# Designing an antibody Fv against TusA

The target is the sulfurtransferase TusA from Pseudomonadota: MTEHLLDARGLTCPLPILRARKQLKLLEAGQCLTVLATDPSARRDFPSFCAQTGQRLVEESCDADGVLRFVIEKGA

The starting design, numbered sequentially along each chain: VH: QVQLVQSGAEVAKPGTSVKLSCKASGYTSDDDLMQWVKQRPGQGLEWIGTIDPDDGYIGYAQKFQGKATLTADKSSKTVYMHLSSLASEDSAVYYCARSRIDGDQSFDYWGQGTSVTVSS VL: DIVMTQSHLSMSTSLGDPVSITCKASQDIRNSLAWYQQKPGQSPRRLIYSASSRDIGVPDRFTGSGAGTDFTFTISSVQAEDLAVYYCQQAYKLPLTFGGGTKLEIK

All structures and binding outcomes here are computed predictions, not measurements.

1. The first mutant combines heavy G56D, where the glycine grazes target R21, with light Y92L, where the tyrosine packs on target T12 and forms a backbone hydrogen bond with it. True or false: mutant and starting design are predicted to bind about equally? True, so the starting design stays. Light L92 keeps both contacts and heavy D56 still only grazes R21, suggesting that the aromatic ring is dispensable here.

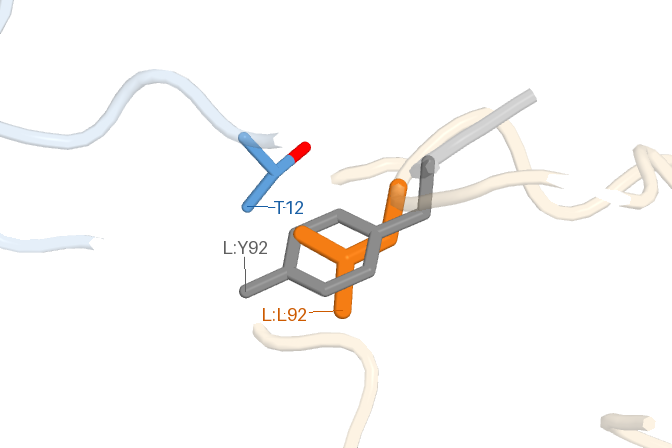
Light Y92L beside target T12, with the old side chain gray, the new one orange and target residues blue. In every panel, a dashed line is a polar contact in that particular model; some don't hold up in repeat predictions, and the text doesn't count them.

2. Heavy D55 meets target R21 through packing, a salt bridge and a backbone hydrogen bond. Might heavy D55S make a weaker binder? Not weaker, just equivalent in the prediction, and it is not adopted. Serine keeps only the packing, while heavy D31 replaces heavy D52 in pairing with target K22. The salt bridge at heavy 55 appears expendable.

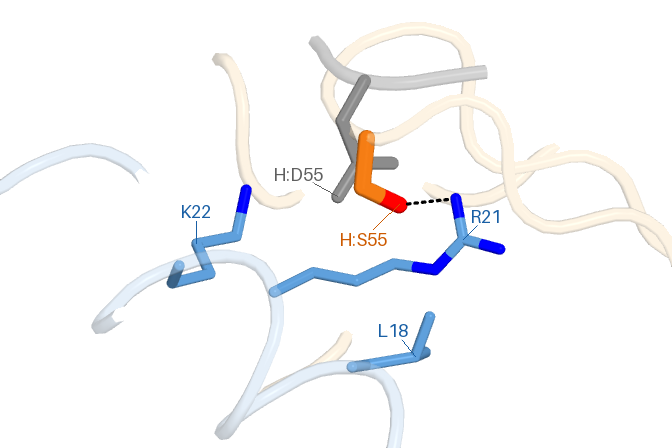
Heavy D55S with target L18, R21 and K22.

3. Heavy D52 and D55 form salt bridges with target K22 and R21, respectively. Do heavy D52R and D55N together weaken or strengthen the association? They weaken it greatly in the model, and no reliable pose emerges. Removing two acids and adding a positive charge beside a basic helix plausibly causes repulsion, though neither substitution is tested alone.

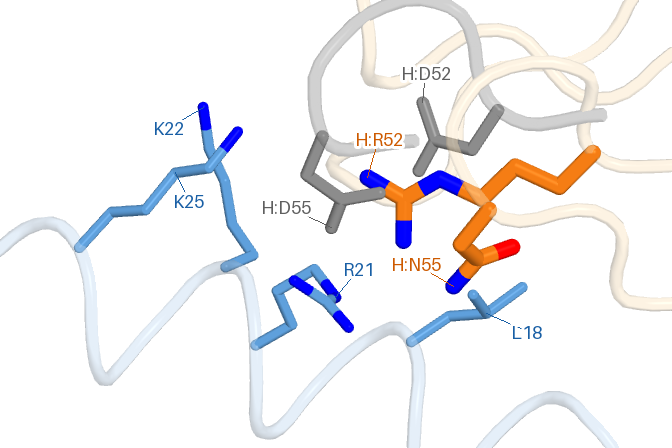
Heavy D52R and D55N with target L18, R21, K22 and K25.

4. Heavy D30 makes a backbone hydrogen bond with target K22. Is heavy D30I bad news for binding? It is predicted to be neither good nor bad, and is left behind. Isoleucine keeps the bond, as one would expect when the side chain is not involved.

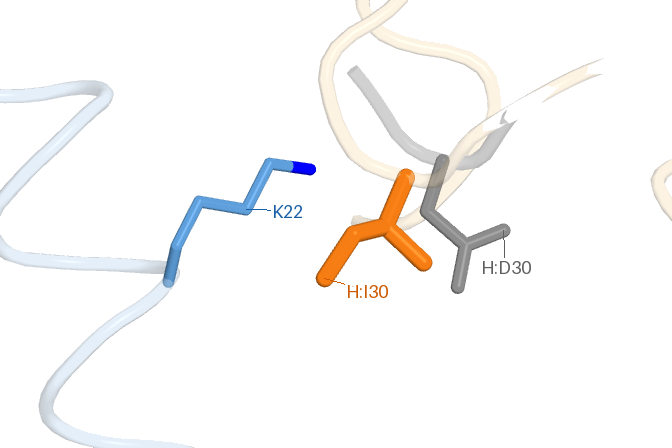
Heavy D30I beside target K22.

5. Heavy L33 rests against target L18, and heavy Y57 covers target P14, I17, L18 and R21. Does pairing heavy L33E with Y57S strengthen binding? No, predicted binding gets much weaker, and the model cannot place the antibody with confidence. A carboxylate and a small hydroxyl probably make poor cover for this largely nonpolar patch.

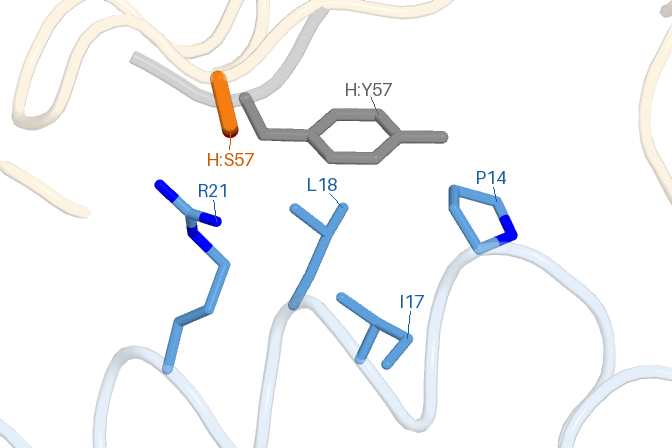
Heavy Y57S, laid onto the earlier design's pose, with target P14, I17, L18 and R21.

6. Heavy D55S, which removes the salt bridge to target R21, returns with heavy Q105F, where the glutamine hydrogen-bonds to the backbone of target C13. Would it be true to say that predicted binding stays about equal? False; it is far stronger, and this mutant becomes the best design so far. Heavy F105 packs on target P14 and L15. Since D55S alone changes little, the gain probably comes from the ring covering these hydrophobic residues.

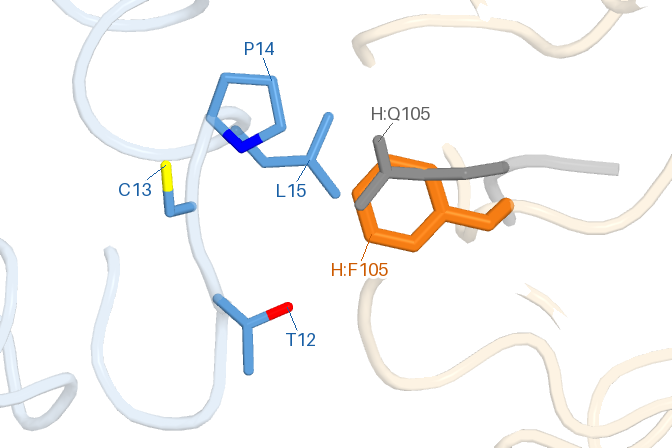
Heavy Q105F with target T12, C13, P14 and L15.

7. Heavy R100 has no lasting target contact, and heavy D102 makes a backbone hydrogen bond with target R19. Would heavy R100S with D102E give a weaker binder? Stronger, in fact, according to the model, and both are carried forward. Heavy E102 keeps the bond and adds a salt bridge to target K22, while heavy S100 makes no steady contact. The longer acid may help, as may shedding a positive charge near a basic surface, but the effects are not separated.

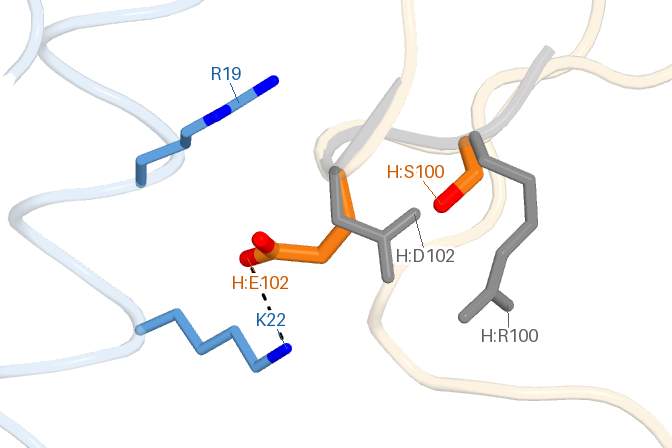
Heavy D102E and R100S with target R19 and K22.

8. Heavy L33 now only brushes target L15 and L18, while heavy I101 packs on target L18 and K22 and has a backbone hydrogen bond with R19. Do heavy L33G and I101V weaken or strengthen the association? They weaken it sharply in the prediction, leaving no dependable pose. Both remove nonpolar bulk, which may leave a gap over target L18.

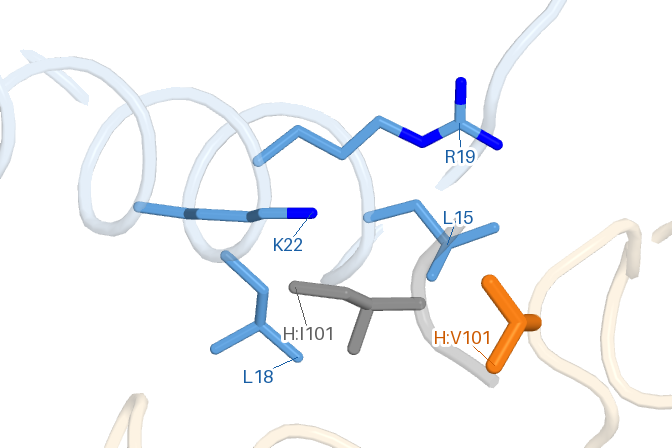
Heavy I101V, laid onto the earlier design's pose, with target L15, L18, R19 and K22.

9. Heavy I58 makes no sustained contact with the target. Is heavy I58T bad news? Yes, very bad news for predicted binding. Threonine makes no steady contact either, yet heavy E102 and G103 lose their backbone hydrogen bonds with target R19. The isoleucine may support the antibody's loops, but its contacts do not explain the result.

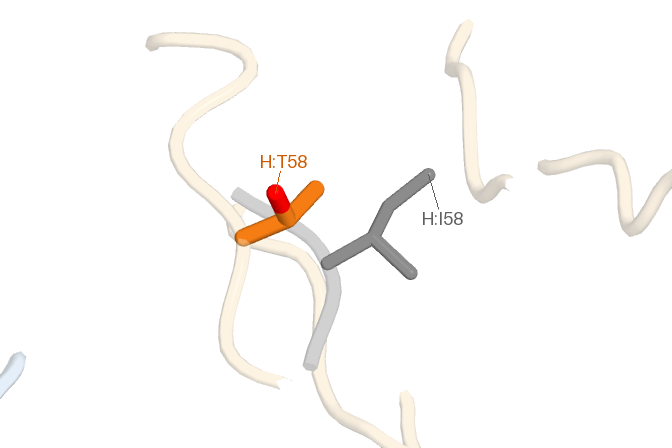
Heavy I58T, with no target residue close enough to be drawn.

10. In the best design so far, heavy D52 lies against target L18 and no longer pairs with target K22. Does heavy D52H strengthen binding? Yes, modelled binding improves, and the histidine is kept. It also packs on L18, so no new contact accounts for the gain. Perhaps a compact, mostly neutral ring suits this spot better than an unpaired acid.

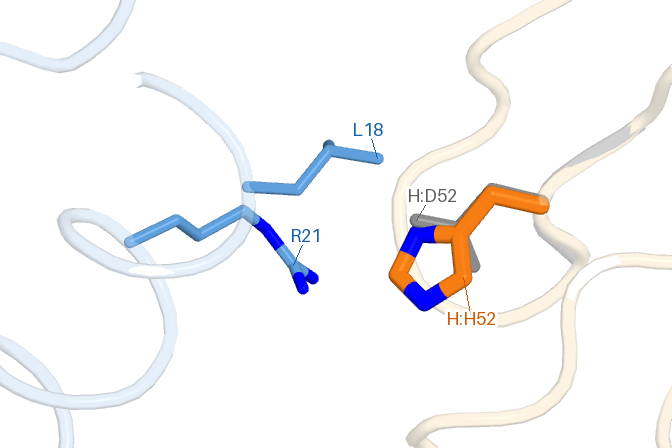
Heavy D52H with target L18 and R21.

11. Light N31 has no regular partner on the target. True or false: the light N31S mutant is expected to bind about as well as the best design so far? True, and asparagine stays. Serine finds no partner either, so this mild polar exchange probably leaves the interface undisturbed.

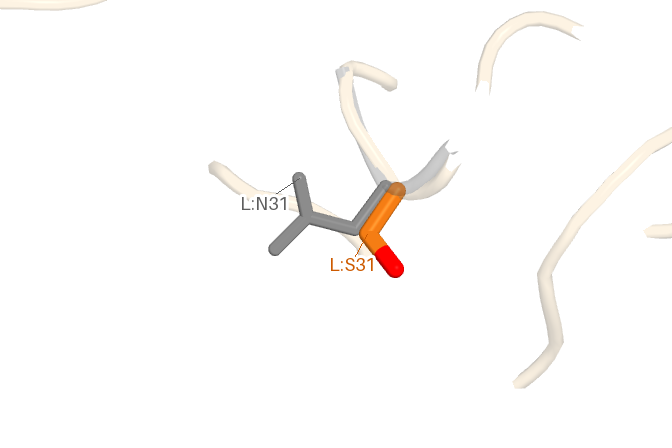
Light N31S, with no target residue near enough to be drawn.

12. Heavy H52 packs on target L18, and heavy S99 has no steady target contact. Might heavy H52F with S99T make a weaker binder? Yes, the model predicts a weaker one. Heavy F52 still meets L18 and heavy T99 gains no partner, so the contacts offer no explanation. Histidine's size or polarity may matter, or the extra methyl at heavy 99 may disturb its loop.

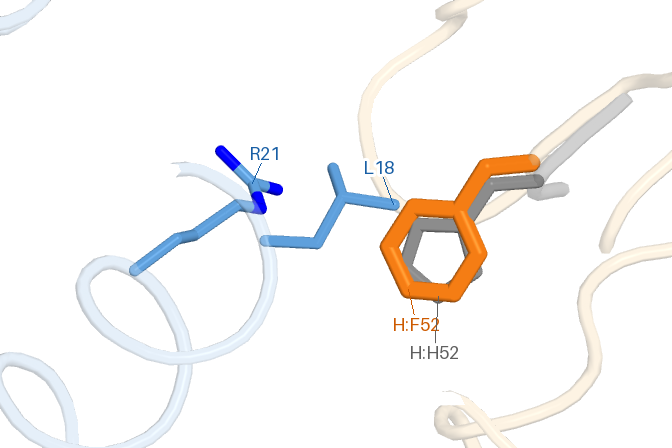
Heavy H52F with target L18 and R21.

13. Heavy S55 sits against target R21, and light K93 against target T12. Do heavy S55W and light K93L weaken or strengthen the association? They weaken it greatly in the prediction. Light L93 keeps its contact, and the tryptophan spreads across target I17, L18, R21 and F49. However, heavy D31 trades its salt bridge to target K22 for R21 and K25, and heavy D54 loses its backbone bond with R21. The large ring may be shifting the pose, though the light substitution could contribute.

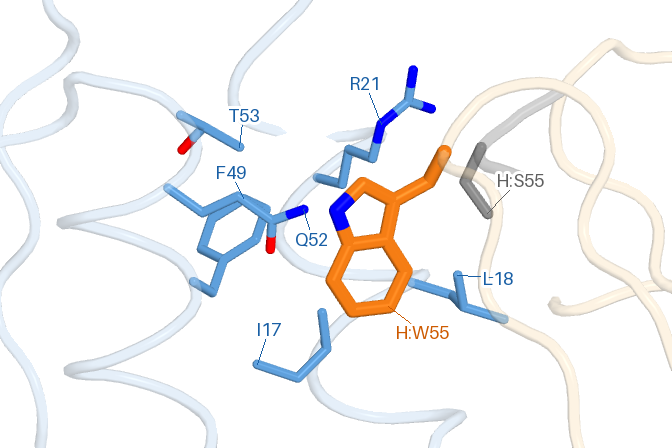
Heavy S55W with target I17, L18, R21, F49, Q52 and T53.

14. Heavy I101 packs on target L15 and L18 and has a backbone bond with R19, while heavy F105 covers target P14 and L15. Is exchanging them, heavy I101F with F105I, bad news? Yes, predicted binding falls steeply. Heavy F101 packs on target L18, R19 and K22, heavy I105 misses P14, and heavy E102 and G103 lose their backbone bonds with R19. Shape seems to matter as well as hydrophobicity.

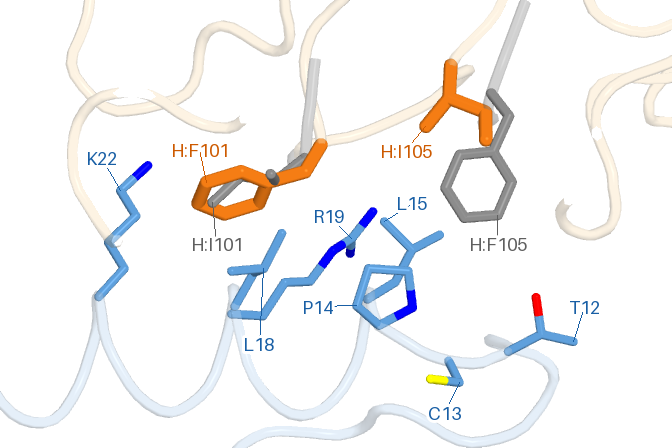
Heavy I101F and F105I with target T12, C13, P14, L15, L18, R19 and K22.

15. Heavy I101 lies on target L15 and L18, and heavy E102 forms a salt bridge with target K22. Does heavy I101L with E102Q strengthen binding? No, computed binding gets weaker. Both keep their backbone bonds with target R19, but the leucine packs on R19 instead of L15 and L18, and the neutral glutamine loses the salt bridge. Either loss could be responsible.

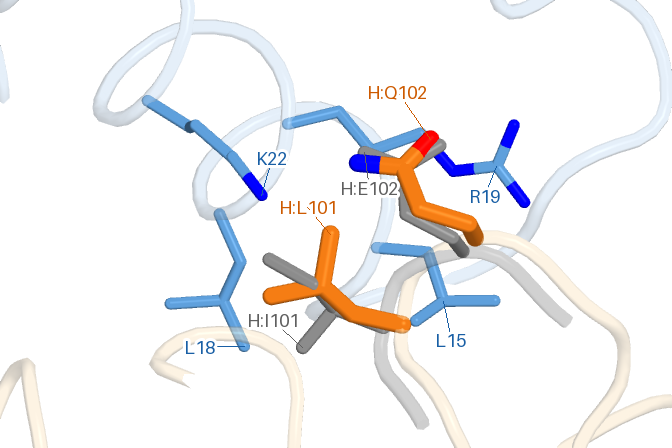
Heavy I101L and E102Q with target L15, L18, R19 and K22.

16. Now heavy I101F comes alone, replacing the isoleucine that rests on target L15 and L18. True or false: predicted binding stays about equal? False; it is far worse. The ring touches target L15, L18, R19 and K22, but heavy 101, 102 and 103 all lose their backbone hydrogen bonds with R19. Its bulk probably displaces the loop, and this substitution could by itself explain the fall in mutant 14.

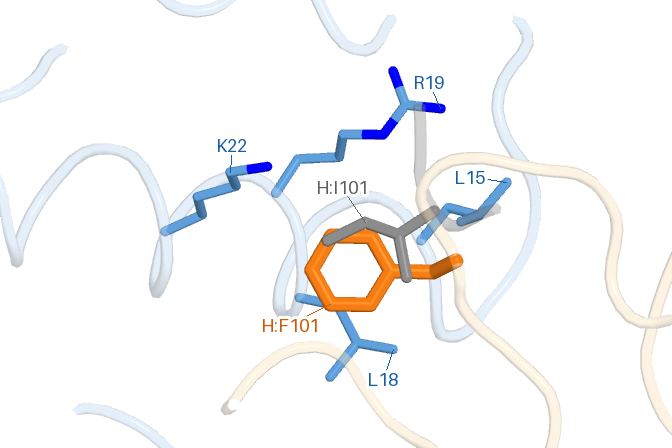
Heavy I101F with target L15, L18, R19 and K22.

17. Heavy H52 touches target L18, while heavy E102 has a backbone bond with target R19 and a salt bridge with K22. Would heavy H52L with E102Y give a weaker binder? Yes, a much weaker one in the model. Leucine keeps the L18 contact, but tyrosine merely packs on R19, giving up both polar interactions. Heavy G103 also loses its bond with R19, and heavy F105 leaves target P14. The disrupted loop is a plausible cause, although H52L may share the blame.

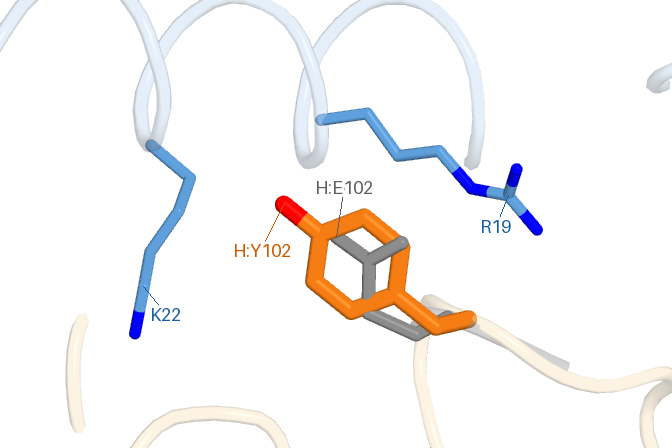
Heavy E102Y with target R19 and K22.

The best design overall is mutant 10, which carries heavy D52H, D55S, R100S, D102E and Q105F and is predicted to bind far better than the start: VH: QVQLVQSGAEVAKPGTSVKLSCKASGYTSDDDLMQWVKQRPGQGLEWIGTIHPDSGYIGYAQKFQGKATLTADKSSKTVYMHLSSLASEDSAVYYCARSSIEGDFSFDYWGQGTSVTVSS VL: DIVMTQSHLSMSTSLGDPVSITCKASQDIRNSLAWYQQKPGQSPRRLIYSASSRDIGVPDRFTGSGAGTDFTFTISSVQAEDLAVYYCQQAYKLPLTFGGGTKLEIK

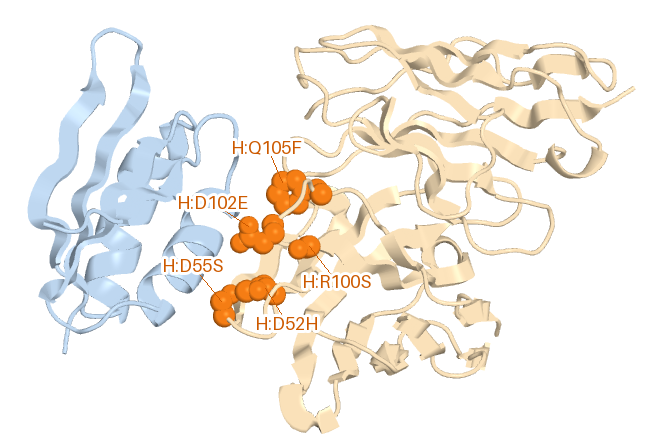
The final complex, with the target pale blue, the binder pale orange and side chains that differ from the start as orange spheres.

What, then, does this target want? The predictions favor well-fitted hydrophobic cover for target P14, L15 and L18: phenylalanine at heavy 105 and isoleucine at heavy 101, supported by heavy H52 and Y57 and light L94. They favor acids at heavy 31, 54 and 102 facing target R21, K22 and K25, and a loop whose backbone at heavy 101 to 103 holds target R19. A small serine suffices at heavy 55, and light 92 can meet target T12 with tyrosine or leucine.

The predictions argue against phenylalanine at heavy 101 and threonine at heavy 58. Less certainly, because these substitutions come in pairs, they discourage arginine or purely hydrophobic residues at heavy 52, tryptophan at heavy 55, stripping nonpolar bulk from heavy 33, 57 or 101, and removing the charge at heavy 102.